The binder covered a surface of the addiction module toxin RelE from Chloroflexota formed mainly by strands, with adjoining loops and part of a helix. All structures and binding outcomes described here were predictions, unsupported by measurement.

Target sequence: MHVIARPTIISYIQQYPETKQQLLAWLTEAEHARWTCPQDITNRYRSADFPTDHHVIFDIKGTKYRLVVRIRYADLSSQGTIFIRWFGPHKEYDLLNVENL

Starting minibinder, 88 residues: NERIEELRREIQRVKLEMEAVAKLEGAVERAFKREIEKADGEERARLQREMKEVFQRIERYASRLFDEAEELDEELRRAEAEAAAAAQ

The predicted pose of the binder on its target:
Amino acid sequence: MHVIARPTIISYIQQYPETKQQLLAWLTEAEHARWTCPQDITNRYRSADFPTDHHVIFDIKGTKYRLVVRIRYADLSSQGTIFIRWFGPHKEYDLLNVENL
Amino acid sequence: NERIEELRREIQRVKLEMEAVAKLEGAVERAFKREIEKADGEERARLQREMKEVFQRIERYASRLFDEAEELDEELRRAEAEAAAAAQ
């Protein structure tokens, strides 16, 4: 998948240093992945959530953090694209309207 | 169907543009980091604010691309359903 973008992830790591290893592991995996559907994601990230047809929520550092992305799934003509929309503590996630991200 | 092929071409164009935006953000970051390393004091702070503004513009553009792609997908689904119904 193409990810918009690595600088965004680096900025979140600076804000939440304890997440560095898991957030970088996620970024590396997403960049090498070819996710064509939600099931391709849940095969690796079993707790991933799909609040809309175009958003995915990943759990980072157990249940402490959530990563919200907007996604264009891969197909025969493209590797797909992920747009990093928000990262932060789970309790702050509960205040979001994910559809607006 | 000529309409369906047109929509598929437009969707492909938008997908390629999304990939280009991902690369652009990386290149912009590298360019600003070089200038920020050479600067200090108020000039550095100004460059950091300017970089944030440029990233916000890029992300607004990326958001419009995702909106456009989703609208084109809906339009394609409608066109395909109409073609399937006409073929019955």

The binder's first helix ran past target His2, Ile4 and Pro7 and the loop carrying Asp75 and Ser77. Its second lay across target Phe83, Arg70 and Arg72. A script derived each candidate from the best design so far, termed the reference.

The first candidate changed glutamate 19 to glutamine, glutamate 25 to arginine and glutamate 29 to tryptophan, at positions touching target His2, Ala5 and Pro7, respectively. It was predicted to bind far less favorably than the reference. No reliable pose emerged to explain why.

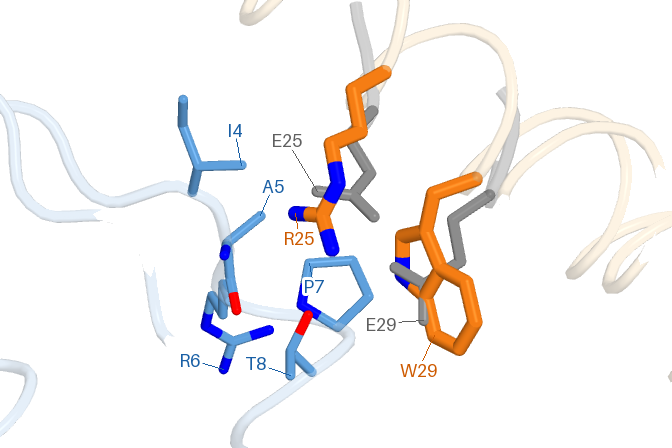
Glutamate 25 to arginine and glutamate 29 to tryptophan, overlaid on the reference pose near target Ala5 and Pro7 (old side chains gray, new orange, target blue). Here and below, any dashes link polar atoms that lie close in one sampled model; only those that persist from model to model count as bonds in the text.

Glutamate 19 to tyrosine and glutamate 29 to lysine altered the neighbors of target His2 and Pro7. The variant roughly kept its predicted affinity and was not adopted. The new residues retained those contacts, suggesting that neither site strictly required an acid.

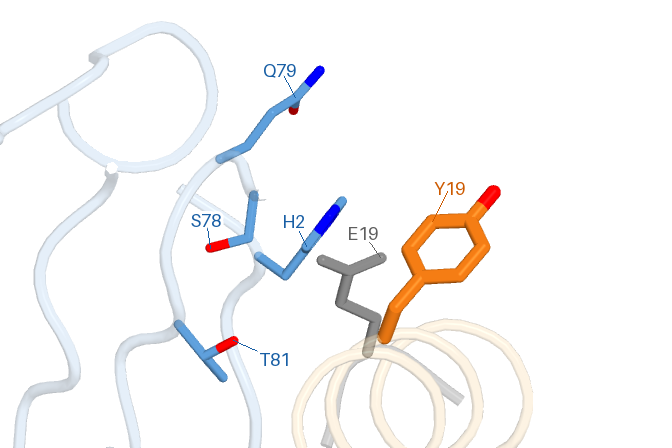
Glutamate 19 to tyrosine beside target His2.

Glutamate 29 to aspartate, against target Pro7, came with alanine 69 to glycine, which grazed target Arg72. So edited, the binder was predicted to bind more readily and became the reference. Those contacts persisted, while binder Lys15 gained contacts with target Arg72, Ser77 and Ser78. Subtle repositioning may have helped, although neither edit could be credited alone.

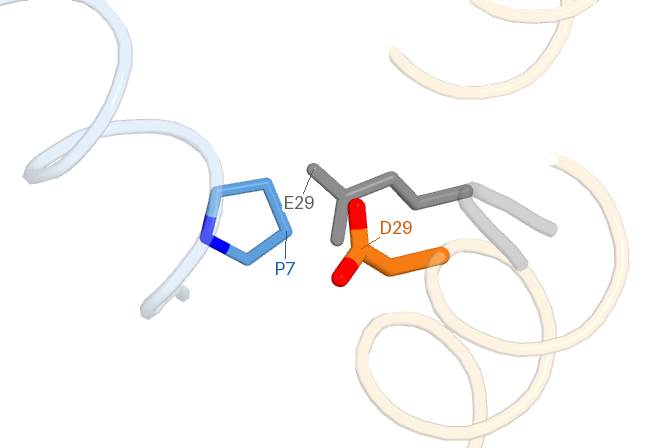
Glutamate 29 to aspartate beside target Pro7.

The next candidate combined serine 63 to isoleucine, aspartate 67 to leucine and aspartate 73 to glutamate. The serine had skimmed target Arg70 and Phe83, and the aspartates had paired with target Arg70 and Arg72. These edits likely disfavored complex formation strongly. In a shifted pose, the isoleucine met target Ile4 and Phe83 and the glutamate held Arg72, but the leucine forfeited a salt bridge, plausibly a costly exchange.

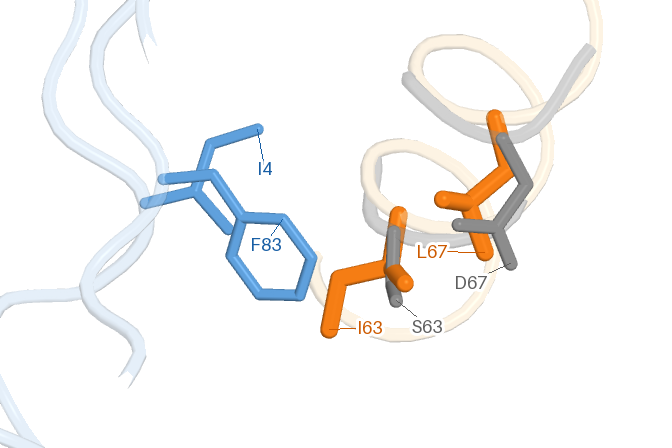
Serine 63 to isoleucine and aspartate 67 to leucine near target Ile4 and Phe83, with the old binder overlaid on the new pose.

Glutamate 25 to leucine and glycine 69 to methionine, near target Ala5 and Arg72, accompanied glutamate 70 to arginine, which replaced a partner of target His54 and Arg70. In this binder, the edits greatly reduced predicted binding. The new arginine bonded with target Asp53 and His54 but lay near target Arg70, where repulsion may have outweighed the methionine's added packing.

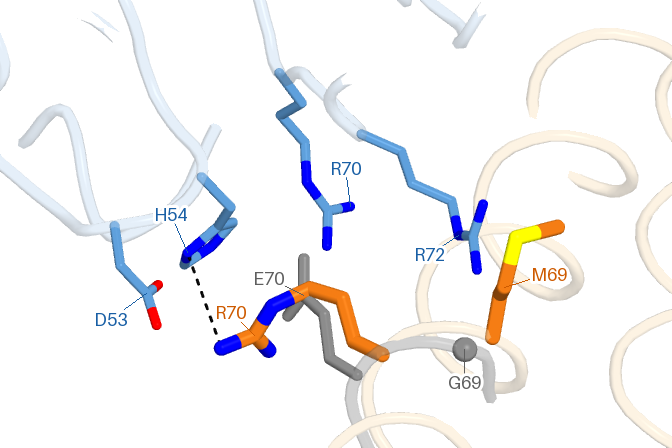
Glutamate 70 to arginine and glycine 69 to methionine near target Asp53, His54, Arg70 and Arg72.

Glutamate 19 to asparagine, at target His2, was modeled with alanine 62 to aspartate, at target Ile4 and Phe83. The pair appeared to impair predicted binding severely. Despite new hydrogen bonds to target Ser77 and His2, the aspartate's charge sat against nonpolar Ile4, probably an unfavorable environment.

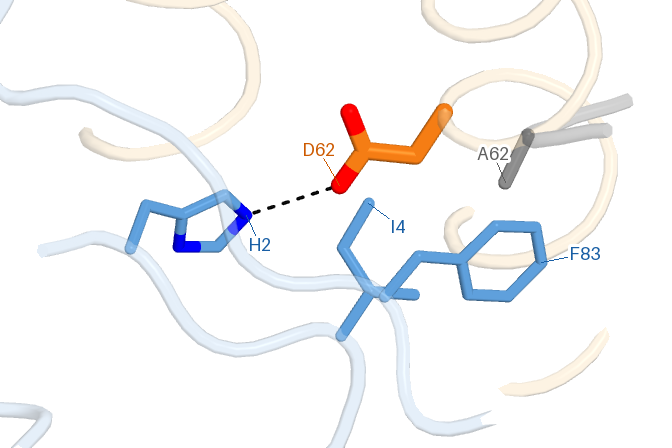
Alanine 62 to aspartate among target His2, Ile4 and Phe83.

Another candidate changed methionine 18 to asparagine, aspartate 29 to isoleucine and aspartate 73 to tyrosine. The methionine had rested on target Arg72 and Thr81, and the aspartates had met Pro7 and Arg72. Computed binding was far less favorable than the reference's. The pose was uncertain, but lost packing and charge pairing around target Arg72 offered a possible cause.

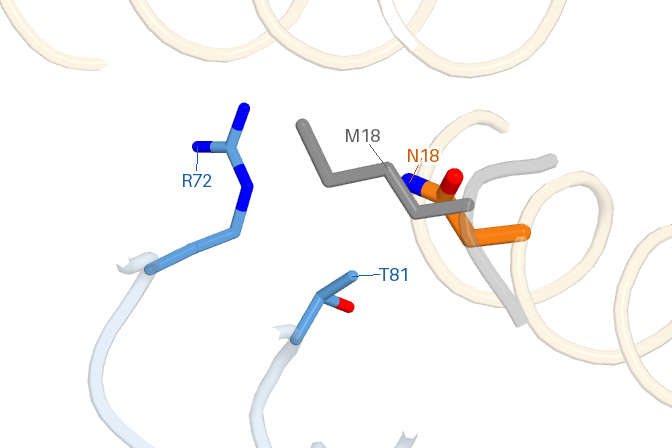
Methionine 18 to asparagine near target Arg72 and Thr81.

Glutamate 19 to aspartate, beside target His2, was joined by glutamate 70 to serine and aspartate 73 to asparagine, at salt bridges to target Arg70 and Arg72. The variant lost much of its predicted affinity. It could not be placed confidently, perhaps because neutral side chains complemented the arginines poorly.

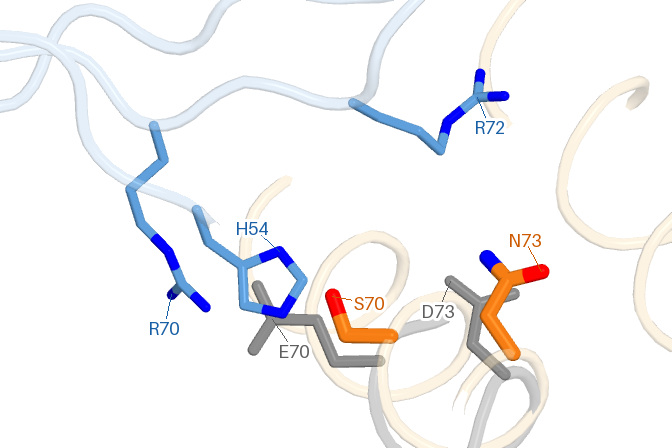
Glutamate 70 to serine and aspartate 73 to asparagine near target Arg70 and Arg72.

Glutamate 59 to methionine, phenylalanine 66 to leucine and aspartate 73 to leucine followed. On the target, the glutamate had touched Thr8 and Phe83, the phenylalanine Arg70, Ile71, Thr81 and Phe83, and the aspartate Arg72. The binder was now expected to bind far less readily. No dependable pose resulted, possibly reflecting loss of the ring, the salt bridge or both.

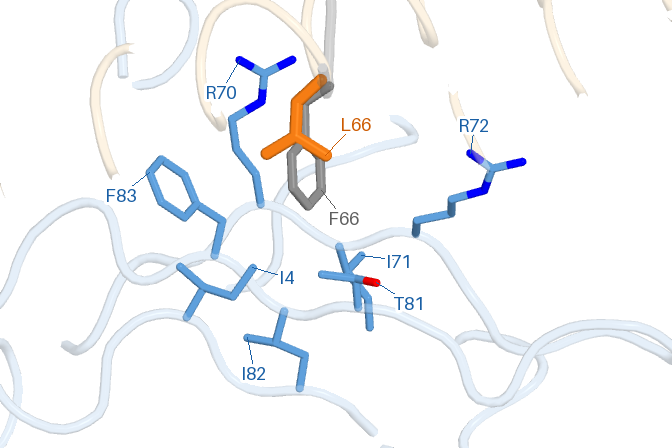
Phenylalanine 66 to leucine near target Ile71, Thr81 and Phe83.

Glutamate 19 to aspartate, glutamate 59 to arginine and aspartate 73 to asparagine altered contacts with target His2, Thr8, Phe83 and Arg72. The combination likely disfavored complex formation heavily. Its geometry was unresolved, though a more positive binder might have suited this arginine-bearing surface poorly.

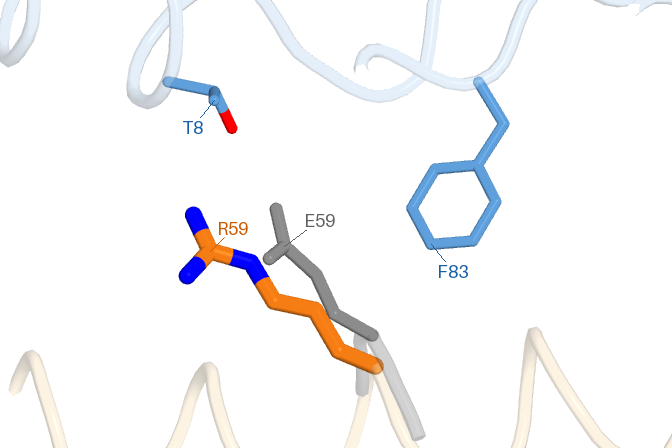
Glutamate 59 to arginine, overlaid on the reference pose near target Thr8 and Phe83.

Glutamate 25 to asparagine shortened a side chain at target Ala5, and glutamate 59 to aspartate one at Thr8 and Phe83. The edits scarcely altered predicted binding, and the reference stood. Packing against target Ala5 and Phe83 survived, while the hydrogen bond to Thr8 disappeared and thus seemed dispensable.

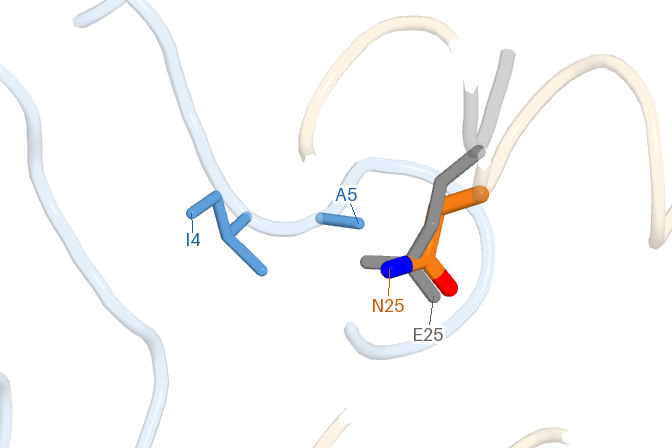
Glutamate 25 to asparagine beside target Ile4 and Ala5.

Methionine 18 to phenylalanine, phenylalanine 66 to leucine and aspartate 67 to methionine replaced residues covering target Arg70, Ile71, Arg72, Thr81 and Phe83. When modeled, they appeared to impair binding greatly. No trustworthy pose emerged, and the recurring leucine was again a suspect that could not be isolated.

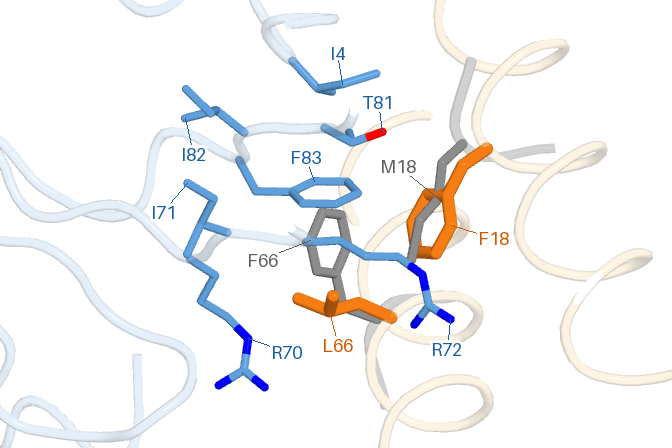
Phenylalanine 66 to leucine and methionine 18 to phenylalanine near target Arg72, Thr81 and Phe83.

Methionine 18 to leucine, at target Arg72 and Thr81, was combined with glutamate 53 to alanine, which had no steady partner, and glutamate 59 to tryptophan, at target Thr8 and Phe83. This candidate was predicted to bind more favorably and became the reference. The leucine preserved its predecessor's contacts, the tryptophan spanned target Ala5, Thr8 and Phe83, and binder Glu25 gained hydrogen bonds to the backbone of target Ala5 and Arg6. The broad ring plausibly improved packing, although it was never tested alone.

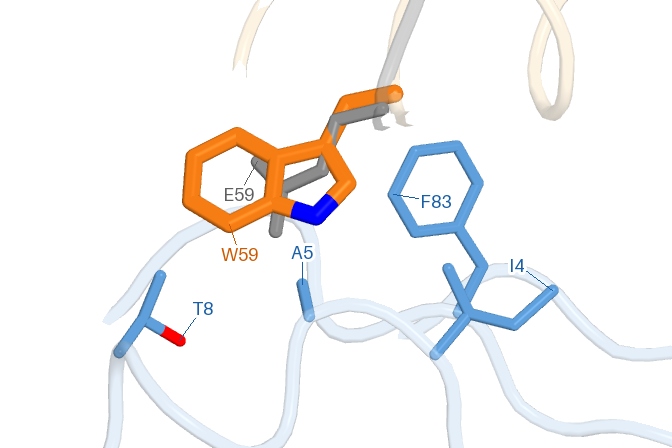
Glutamate 59 to tryptophan beside target Ala5, Thr8 and Phe83.

Phenylalanine 55 to asparagine, at target Pro7, was paired with alanine 62 to threonine, at target Ile4 and Phe83. The variant lost predicted affinity. The asparagine made no lasting contact, and binder Val21 and Glu25 left target Ile4, suggesting lost nonpolar coverage, crowding by threonine or both.

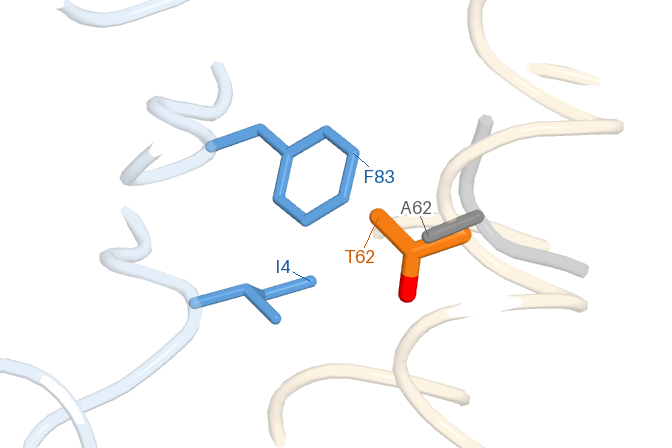
Alanine 62 to threonine beside target Ile4 and Phe83.

At the same contacts, another candidate changed phenylalanine 55 to tyrosine and alanine 62 to tyrosine. The binder was now predicted to bind far less readily. Both tyrosines kept the original partners, but binder Leu18 left target Thr81 and binder Val21 left target Ile4. A ring in place of alanine may have pushed the first helix away.

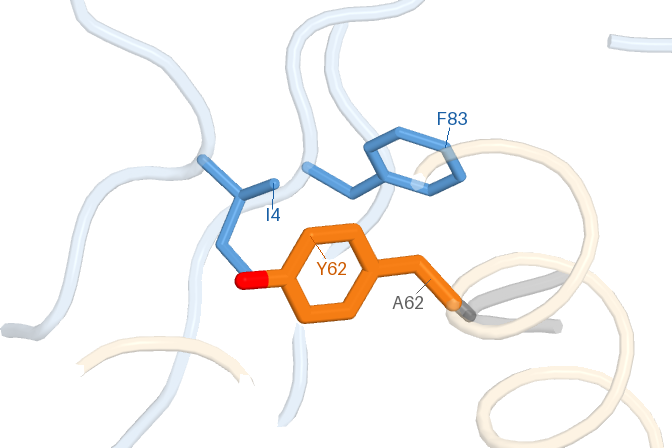
Alanine 62 to tyrosine beside target Ile4 and Phe83.

Glutamate 19 to glutamine and alanine 22 to valine, both near target His2, accompanied glutamate 70 to arginine, at target His54 and Arg70. Together they likely disfavored complex formation strongly. The valine met target His2 and Ile4 and the arginine again reached Asp53, but binder Leu18 lost its packing. The new salt bridge apparently could not replace the one to target Arg70.

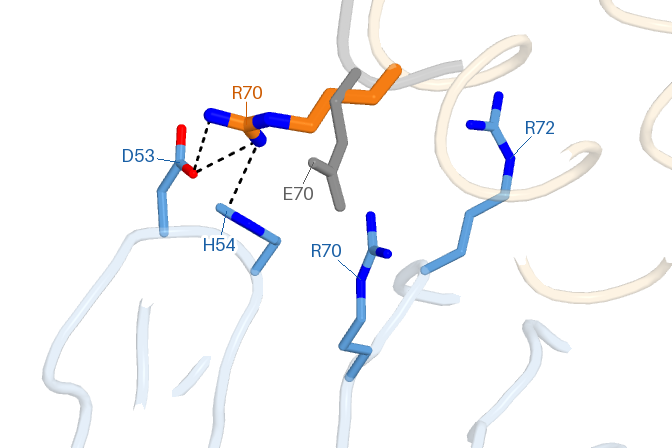
Glutamate 70 to arginine near target Asp53, His54 and Arg70.

Aspartate 67 to glycine, glutamate 70 to lysine and aspartate 73 to glycine replaced the partners of target Arg70 and Arg72. In this binder, the edits sharply reduced computed binding. No credible pose remained, probably because charge pairing was abolished, although glycine may also have loosened the helix.

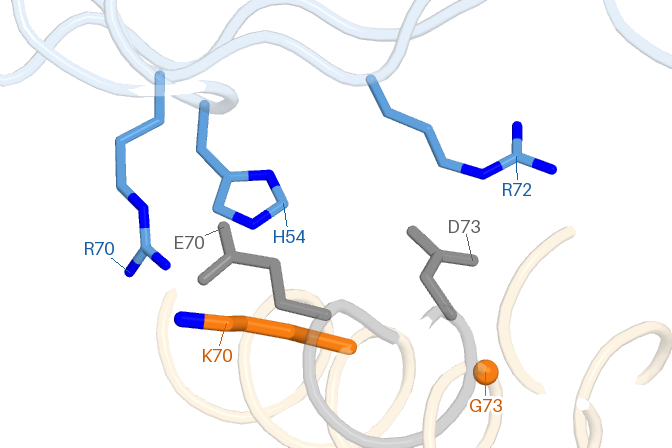
Glutamate 70 to lysine and aspartate 73 to glycine near target Arg70 and Arg72.

Tryptophan 59 to tyrosine and phenylalanine 66 to asparagine changed rings that shared target Phe83. As modeled, the pair appeared to impair binding severely. The tyrosine formed hydrogen bonds with target Arg85 and the Ile84 backbone, but the asparagine retained only Phe83. The polar gains seemingly could not offset the lost packing.

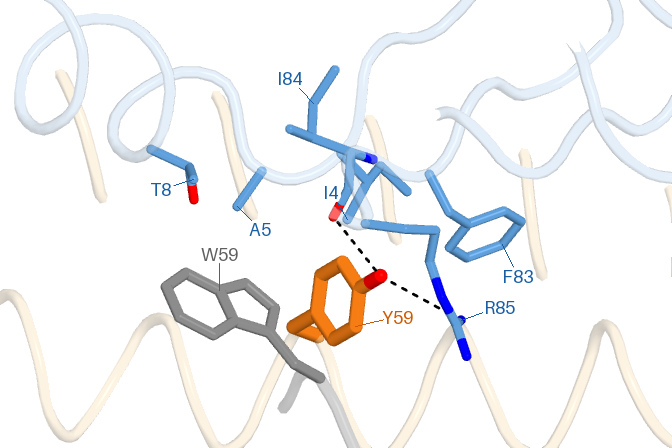
Tryptophan 59 to tyrosine near target Phe83, Ile84 and Arg85.

The best design, predicted to bind far better than the start, carried methionine 18 to leucine, glutamate 29 to aspartate, glutamate 53 to alanine, glutamate 59 to tryptophan and alanine 69 to glycine.

Final sequence: NERIEELRREIQRVKLELEAVAKLEGAVDRAFKREIEKADGEERARLQREMKAVFQRIWRYASRLFDEGEELDEELRRAEAEAAAAAQ

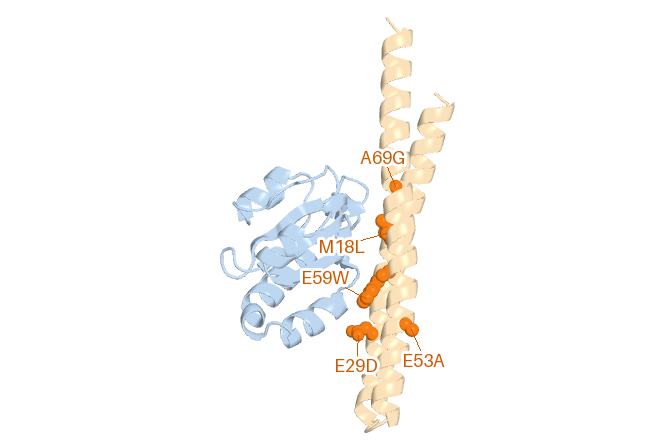
The final complex, with the target pale blue, the binder pale orange and altered side chains as orange spheres.

Although grouped edits left individual roles inferred, the predictions favored acids at binder positions 67, 70 and 73, facing target Arg70 and Arg72. They also favored aromatic binder residues, Trp59 and Phe66 around target Phe83 and Phe55 on target Pro7, with a nonpolar side chain at position 18 and a small alanine at 62. Binder positions 19, 25 and 29 tolerated some variation. The predictions argued against neutralizing or reversing the acidic cluster, shrinking binder Phe66, or placing bulk or charge at position 62.